The binder covers a patch of short strands, loops and helical turns on its target, a copper amine oxidase-like N-terminal domain-containing protein from a bioreactor metagenome. This surface mixes aromatic and aliphatic side chains with charged groups and exposed backbone. The binder, a 71-residue minibinder, meets it mainly with its first helix.

Target: MLKRKIIITIGATTMTAGTDTVTLDAPAYINADSYTMLPVRAIAESFGATVTWDAASKTVTVLSGQRIISMTIGSKTMYINGTPVAMNTAAAITSDRTFLPVRDLANALGISAINWTEASGTVTLN

Starting binder: DLPPMPSNWKIRISGHRGFARAQGEPEEALKAIEGIENLMKKYKMTKEQEKEAKYNIKMLKKDYKEFKANQ

Structure prediction before any mutation:
């Protein structure tokens, strides 16, 4: 059984990762173009990935198993094992944390199950 | 008599579209419309809330066409 079920409520300062409560430096949000944006580091690390930041290039690199993912702030292209993947909105920094749209982050991490629970305003990643 | 929308009503309405747009699939736009329509049936909405719901549904119909065109 994977212990990487992520439950993240838009606007909340914590999320659930399996049985753990993880403090978020910046909450998930809906951006100006009406895309739901999720925090990259908090979620990637909850799946056991290693996240590094290069300030000179403004590039986040995520190492998740055999996946090497890179995303540059302001770019609508991320790379998964060298393959360009187009995104509908750019990787963004909000409150000094990198954010991606739900599907693009799930794609980067190889997560196949993404759900929206309207009553609590939550996104679930399995 | 229907209950009023809870205090997080704006996120509950706009979150449907935010999630659907982040997915980029036509089916997700349709699911989002249904979700907002269900809210309109379940809760007594203020004028402001009804305006938000109708706006998001209108925009989701446009999103649906855009997503279809990109397939």
């Amino acid at each position: 059984m994977l212990k990487r079920k992520i439950i993240i409520t838009i606007g909340a300062t914590t999320m659930t990762a399996g049985t753990d409560t993880v403090t978020l430096d910046a909450p998930a949000y809906i951006n100006a173009d009406s895309y739901t944006m999720l925090p990259v580091r908090a979620i990637a690390e909850s799946f056991g990935a290693t996240v590094t930041w290069d300030a000179a290039s403004k590039t986040v690199t995520v190492l998740s198993g055999q996946r090497i993912i890179s995303m540059t702030i302001g770019s609508k292209t991320m790379y998964i094992n060298g393959t360009p993947v187009a995104m509908n909105t750019a990787a963004a920094i909000t409150s000094d944390r990198t954010f991606l749209p739900v599907r693009d982050l799930a794609n980067a991490l190889g997560i196949s199950a993404i759900n929206w629970t309207e009553a609590s305003g939550t996104v679930t990643l399995n | 008599d229907l209950p009023p929308m809870p205090s997080n009503w704006k996120i509950r309405i706009s979150g449907h579209r935010g999630f659907a747009r982040a997915q980029g699939e036509p089916e997700e736009a349709l699911k989002a419309i249904e979700g907002i329509e269900n809210l309109m049936k379940k809760y007594k909405m203020t004028k402001e809330q009804e305006k938000e719901a109708k706006y998001n549904i209108k925009m989701l119909k446009k999103d649906y066409k855009e997503f279809k065109a990109n397939q």

All structures and binding effects here are model predictions, and experiments might show something different. Each round mutates the parent, the best binder so far, and is judged against it.

## Round 1: A22N

The binder's A22, in the first helix, rests against the target's V102. What happens when A22N puts an amide there?

The mutation is predicted to weaken binding, and the parent stays. No reliable pose emerges, so the cause is uncertain. A buried amide needs hydrogen-bond partners, and in this sequence it may not reach them.

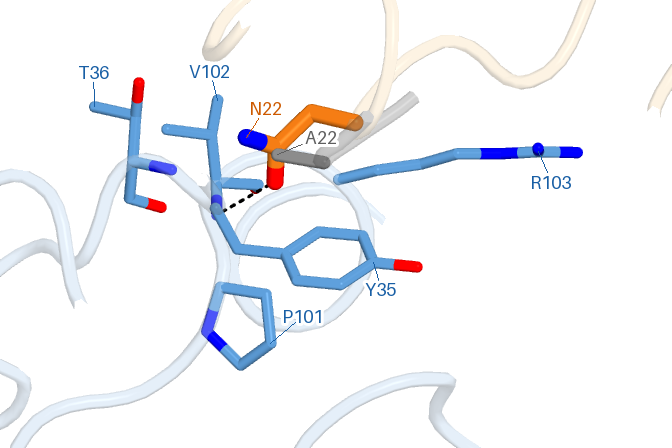
A22N near the target's Y35, T36 and V102, with the old side chain gray, the new one orange and target residues blue. Only one of the repeated predictions is pictured each time, with dashes for its possible hydrogen bonds; some don't hold up in repeat predictions, and the text doesn't count them.

## Round 2: I11M/A22L

The binder's I11 touches the target's I10, and A22 touches its V102. How do the longer hydrophobic side chains of I11M/A22L fare?

Together they are predicted to diminish binding sharply, and the model cannot place the binder with confidence. Leucine may crowd the site, or flexible methionine may pack less well, but their effects cannot be separated.

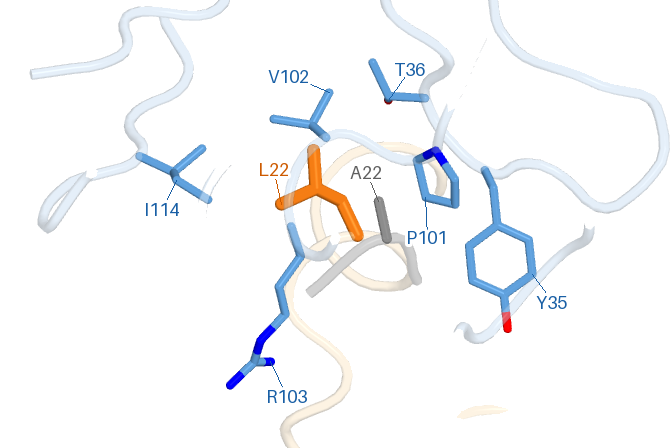
A22L among the target's Y35, T36, V102 and I114.

## Round 3: R17E

In the first helix, the binder's R17 hydrogen-bonds to the target's S34. What does reversing its charge with R17E do?

Binding is predicted to weaken, with no dependable pose to inspect. Glutamate is shorter than arginine and cannot donate a hydrogen bond, so it may fail to engage the serine.

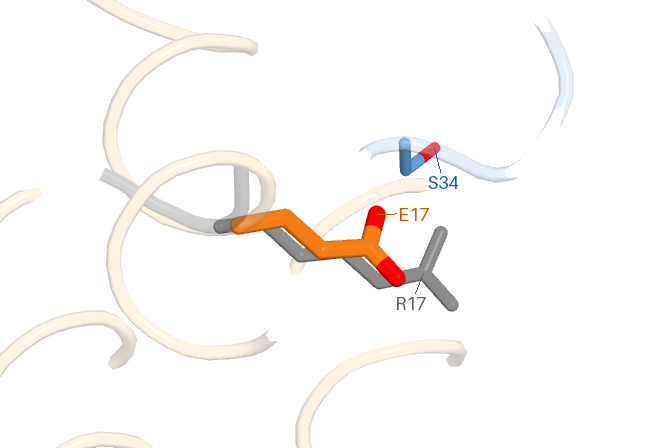
R17E beside the target's S34.

## Round 4: S14A/A22N/I36L

The binder's S14 grazes the target's I30, A22 lies against its V102, and the second helix's I36 makes no lasting contact. What comes of S14A/A22N/I36L?

The trio is predicted to boost binding and becomes the parent. N22 packs against the target's T36 and V102 and hydrogen-bonds to their backbones, while A14 and L36 add no contact. The binder's R17 now leans on the target's S34, though H16 loses its hydrogen bond to the target's W116 and G18 its bonding to T36.

Since A22N alone does worse, at least one companion matters. Alanine and leucine both favor helices and may help position the amide.

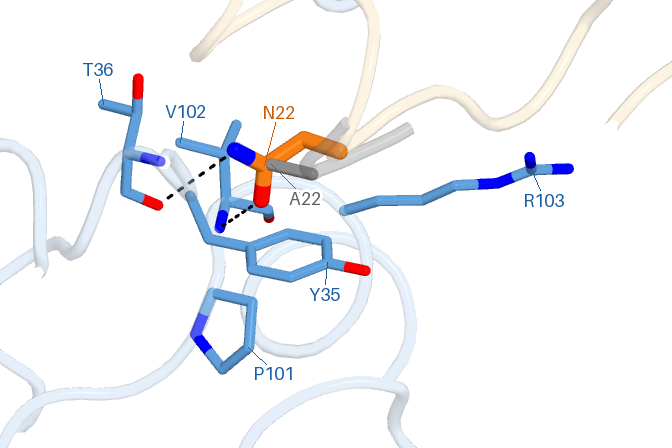
A22N with the target's Y35, T36, P101, V102 and R103.

## Round 5: L39N

From the second helix, the binder's L39 packs against the target's E118. Does the polar replacement L39N suit this charged neighbor?

It is predicted to diminish binding, and no trustworthy pose results. Glutamate has a nonpolar stem, which leucine may cover better than asparagine does. Asparagine is also a poorer helix former.

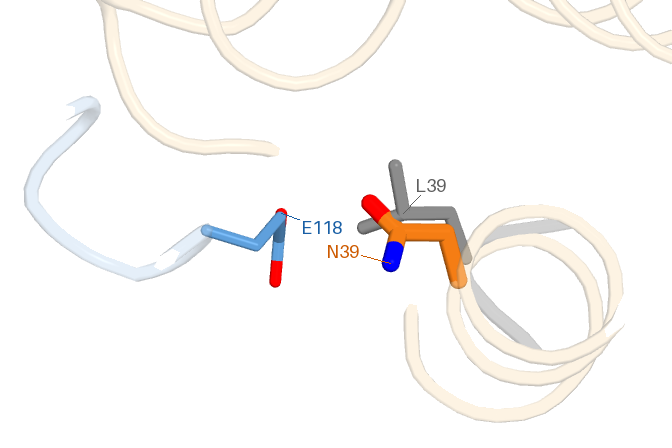
L39N next to the target's E118.

## Round 6: H16N

The binder's H16, in the first helix, also lies against the target's E118. What follows when H16N trades its ring for an amide?

This change is predicted to strengthen binding and is carried forward. N16 hydrogen-bonds to the target's W116, although the binder's N22 gives up its bond to the backbone of the target's V102. The compact amide plausibly fits the polar groups here better than the ring does.

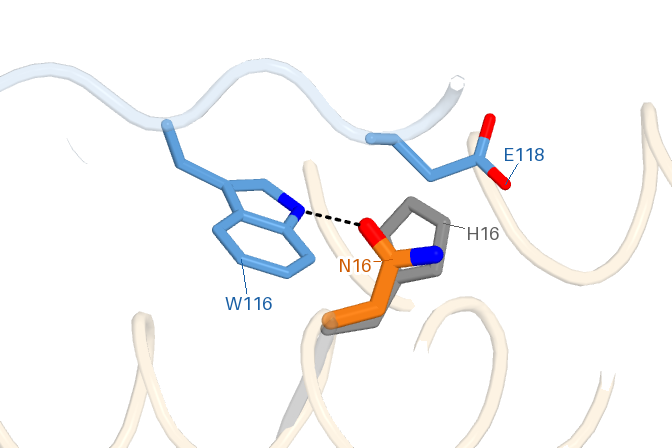
H16N with the target's W116 and E118.

## Round 7: E25I/M45F

The binder's E25 forms a salt bridge with the target's R103, while M45 has no persistent target contact. Both sit in loops. What is the effect of E25I/M45F?

The pair is predicted to weaken binding severely, leaving no credible pose. Isoleucine cannot pair with arginine's charge, which is a likely cost, though phenylalanine could also disturb the binder's fold.

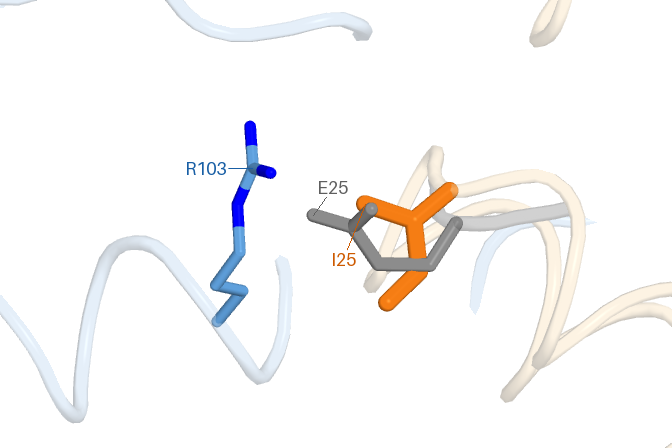
E25I near the target's R103.

## Round 8: G18A/M40L

In the first helix, the binder's G18 only brushes the target's S34, Y35 and T36. M40, in the second, has no steady contact. How does G18A/M40L compare?

It is predicted to boost binding, and both mutations are kept. A18 packs against the target's I30 and Y35, while L40 stays off the interface. The binder's R21 gains a hydrogen bond to the backbone of the target's S34, but R17 stops packing on that serine and N16 lets go of the target's W116. The new methyl probably fills a small gap and steadies the helix, although M40L may contribute too.

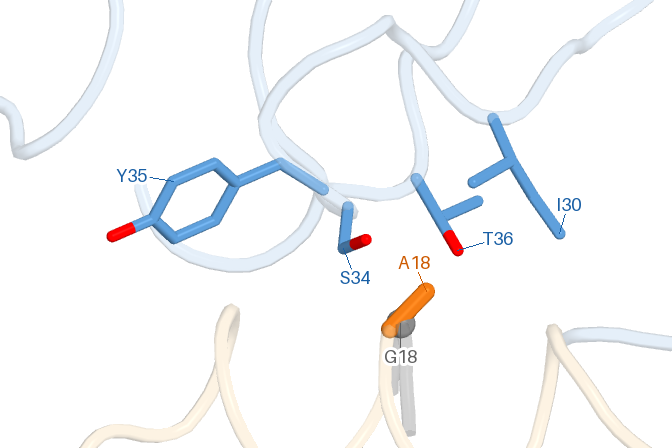
G18A among the target's I30, S34, Y35 and T36.

## Round 9: E37K

The binder's E37, in the second helix, makes no regular contact with the target. Does the charge reversal E37K matter?

It is predicted to strengthen binding and joins the parent. K37 stays clear of the target too, yet the binder's N16 recovers its hydrogen bond to the target's W116. Altered charge balance might act indirectly, but no direct contact explains the gain.

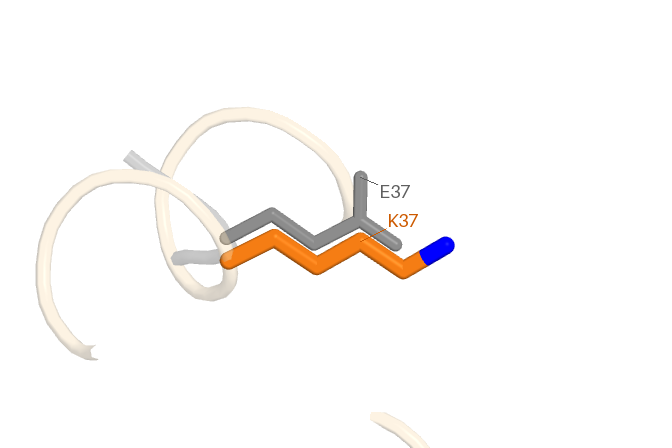
E37K, with no target residue close enough to draw.

## Round 10: E52Y

The binder's E52 sits in the third helix without a stable target contact. What does an aromatic ring, through E52Y, do there?

Predicted binding is essentially unchanged, so the parent is retained. Y52 does not engage the target either, which probably explains the indifference.

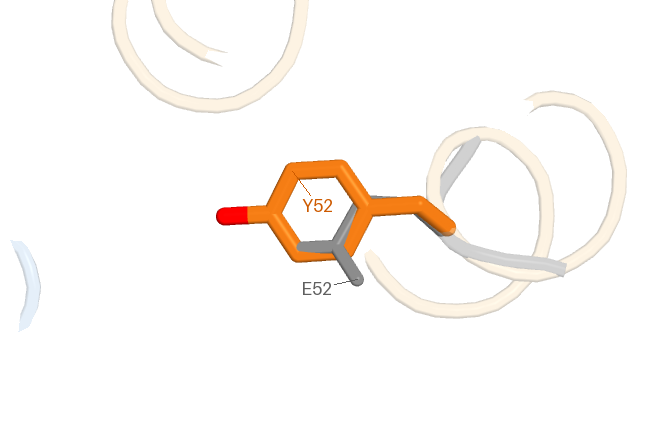
E52Y, with no target residue within drawing range.

## Round 11: R12F/Q23M

In the first helix, the binder's R12 packs against the target's E118 and A119 and forms a salt bridge with E118. Q23 skims the target's R103 and I114. How does the more hydrophobic R12F/Q23M perform?

Binding is predicted to diminish greatly. F12 lies against the target's A119 and S120, abandoning E118. M23 packs on the target's R103 and I114 and bonds to R103 through its backbone, and the binder's E25 regains its bridge to R103. Meanwhile, the binder's N8 and R17 lose hydrogen bonds to the target's A119 and S34, respectively. The missing charge at position 12 may outweigh the added packing, though this round does not isolate it.

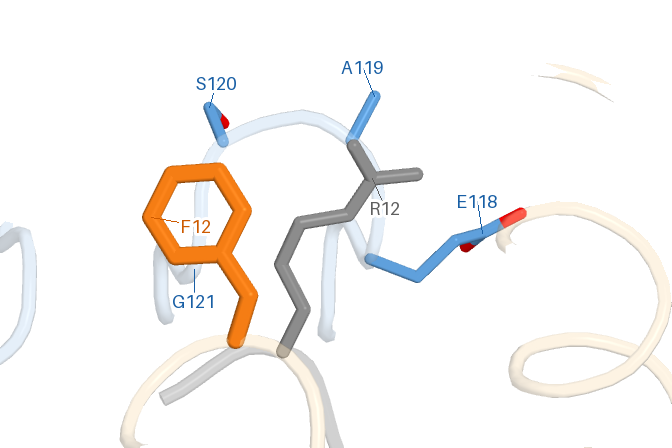
R12F beside the target's E118, A119, S120 and G121.

## Round 12: A18L

The binder's A18 nestles against the target's I30 and Y35. What if A18L extends that side chain?

The mutation is predicted to weaken binding markedly, and the pose becomes uncertain. Taken with the glycine and alanine results, this suggests room for a methyl group and little more.

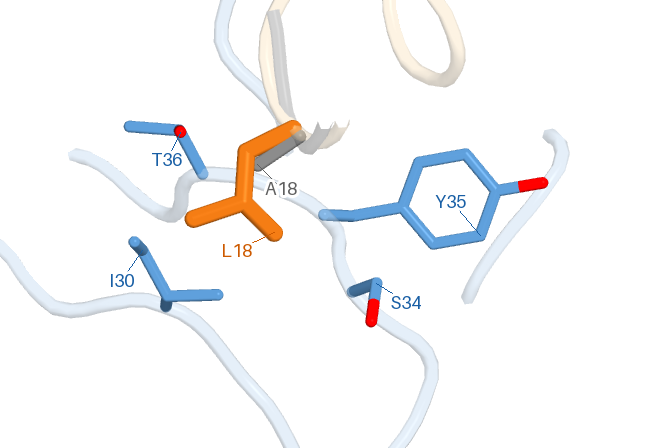
A18L laid onto the parent's pose, with the target's I30, S34, Y35 and T36.

## Round 13: R12Y

The binder's R12 pairs with the target's E118 and packs on both it and A119. Can R12Y, a ring bearing a hydroxyl, take over?

Tyrosine is predicted to diminish binding steeply. Like phenylalanine, it settles on the target's A119 and S120 and leaves E118. The binder's N8 loses its hydrogen bond to the target's A119, and N16 its bond to W116. This single mutation points to arginine's charge and reach as an anchor for the neighboring contacts.

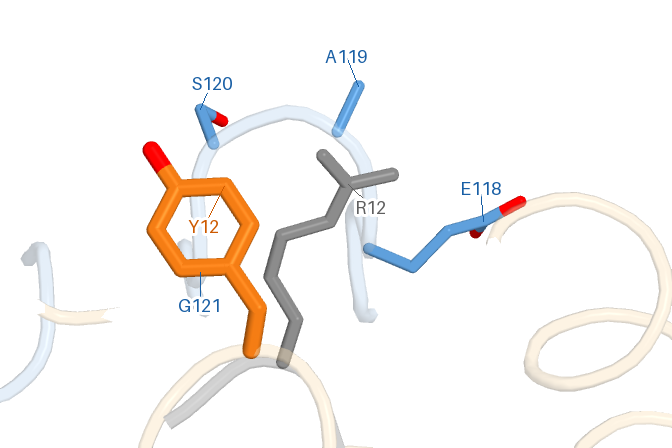
R12Y with the target's E118, A119, S120 and G121.

## Round 14: R12A/R17L/F19I

Along the binder's first helix, R12 bridges to the target's E118, R17 bonds to and packs on its S34, and F19 lies across its I114, N115 and W116. Where does R12A/R17L/F19I lead?

The combination is predicted to weaken binding drastically and yields no convincing pose. It removes two positive charges and a broad aromatic face at once. Each could matter, so none can be singled out.

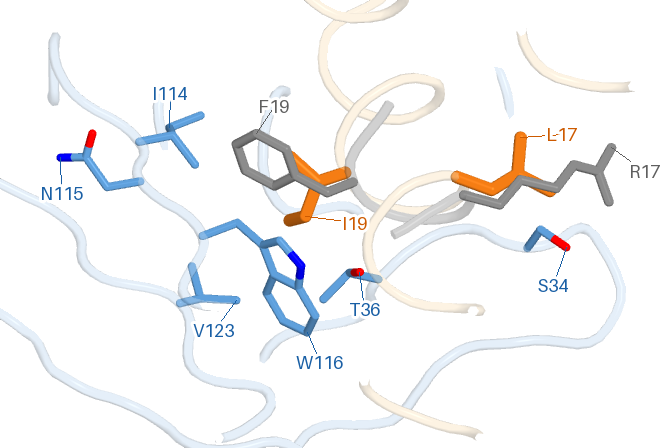
F19I and R17L near the target's S34, T36, I114, N115 and W116.

## Round 15: G35A

The binder's G35, in the second helix, has no consistent contact with the target. What does the methyl of G35A bring?

It is predicted to boost binding, giving a new parent. A35 only just reaches the target's E118, and the binder's N16 gains a hydrogen bond to that glutamate. With so little direct contact, the benefit may come from a firmer helix, since alanine restricts the backbone more than glycine.

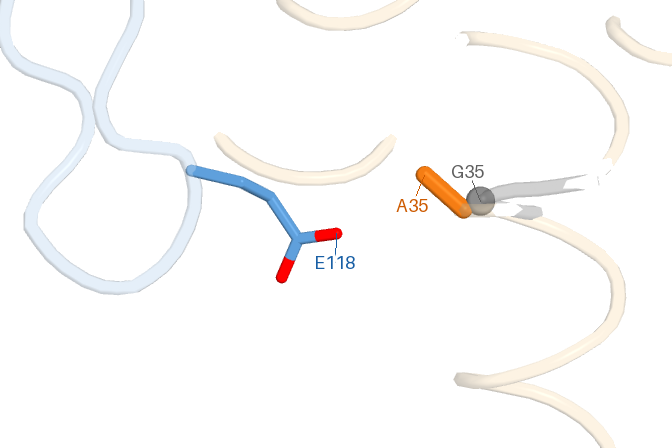
G35A near the target's E118.

## Round 16: N8D/Q23A

From a loop, the binder's N8 hydrogen-bonds to the backbone of the target's A119, while Q23 uses its own backbone to bond to the target's R103. What does N8D/Q23A do?

These mutations are predicted to diminish binding substantially. D8 loses steady contact, and A23 merely grazes the target's R103. The binder's N16 also drops its bond to the target's E118, and R21 its bond to the S34 backbone. Aspartate cannot donate to a backbone carbonyl and may be repelled by the target's E118, but Q23A could share responsibility.

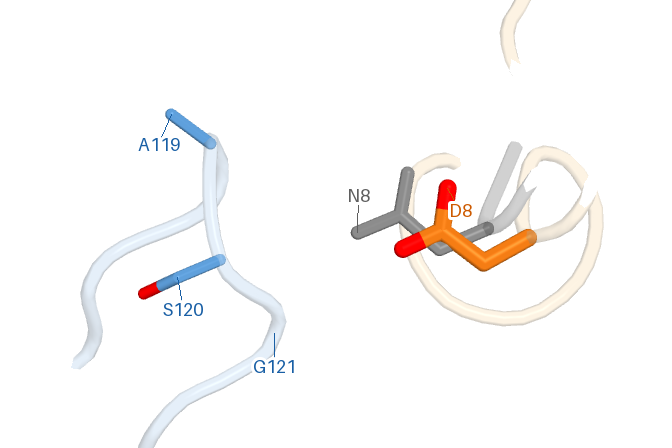
N8D beside the target's A119, S120 and G121.

## Round 17: R21I

The binder's R21, in the first helix, hydrogen-bonds to the target's Y35 and to the backbones of D33 and S34, packing along S34 and Y35. How does the branched, nonpolar R21I do?

A large weakening of binding is predicted. I21 keeps only the packing on the target's Y35. The binder's A18 and N22 lose their hold on that ring, and N22 loses its bond to the target's T36 backbone. Arginine's long, donor-rich side chain appears to keep this whole stretch seated.

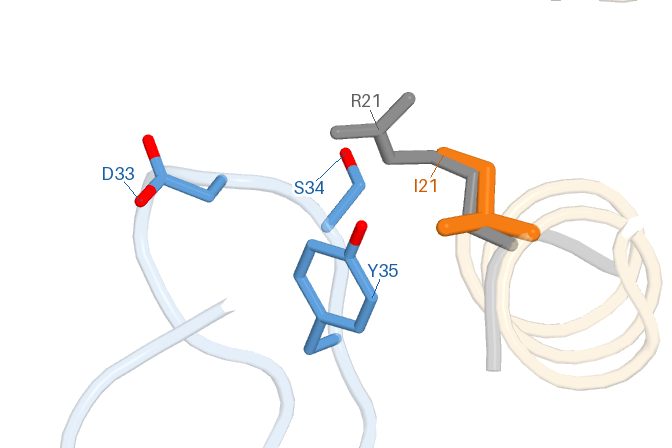
R21I with the target's D33, S34 and Y35.

## Round 18: N22W

The binder's N22 packs against the target's Y35, T36 and V102 and hydrogen-bonds to the T36 backbone. What happens with the much larger N22W?

It is predicted to diminish binding heavily. W22 spreads over the target's T36, V102, I114 and V123, and its backbone bonds to R103, but the amide's bond to T36 is gone. The binder's F19 loses contact with the target's I114, and R21 with the S34 backbone. The ring seems to win its contacts by displacing its neighbors.

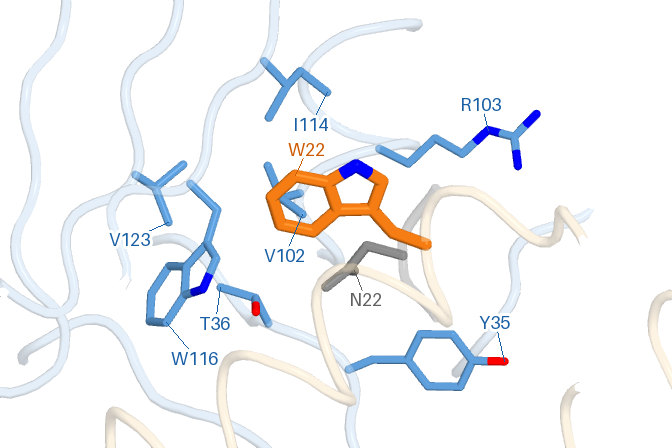
N22W among the target's Y35, T36, V102, I114 and V123.

## What the target wants

The best design comes from round 15 and carries S14A/H16N/G18A/A22N/G35A/I36L/E37K/M40L. Its interface is modelled with confidence, and it is predicted to bind far more strongly than the start.

Final binder: DLPPMPSNWKIRIAGNRAFARNQGEPEEALKAIEALKNLLKKYKMTKEQEKEAKYNIKMLKKDYKEFKANQ

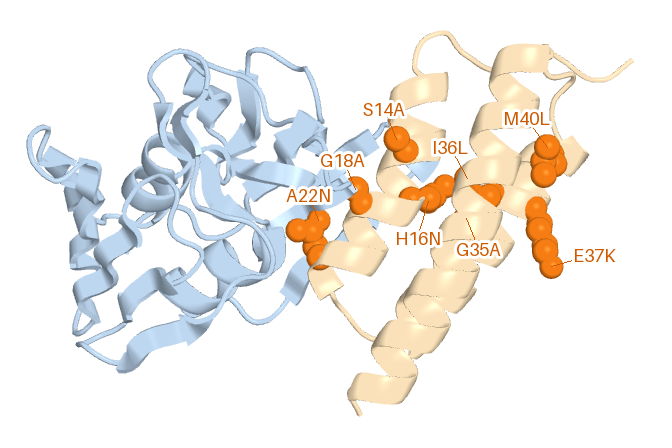
The final complex, with the target pale blue, the binder pale orange and side chains that differ from the start as orange spheres.

The predictions favor a first helix held by arginines: R12 pairing with the target's E118, and R21 bonding along its D33 to Y35. Between them, they favor a compact amide at binder position 16 for the target's W116 and E118, and alanine at 18 against its I30 and Y35. Asparagine at 22 suits the target's T36 backbone, but is favored only as tested alongside S14A/I36L.

The binder's R17 at the target's S34 and L39 at its E118 are also preferred over the replacements tried. Changed only in combination, and so less certain, are the binder's N8, I11, F19, Q23 and E25, which meet the target's A119, I10, I114 to W116, and, for the last two, R103. In the second helix, alanine at 35 and lysine at 37 are favored despite little or no contact.

The predictions argue against bulk at binder positions 18 and 22, negative charge at 17, and trading the arginines at 12 or 21 for aromatic or aliphatic side chains. On this surface, they favor close fit and well-placed polar groups over extra hydrophobic area.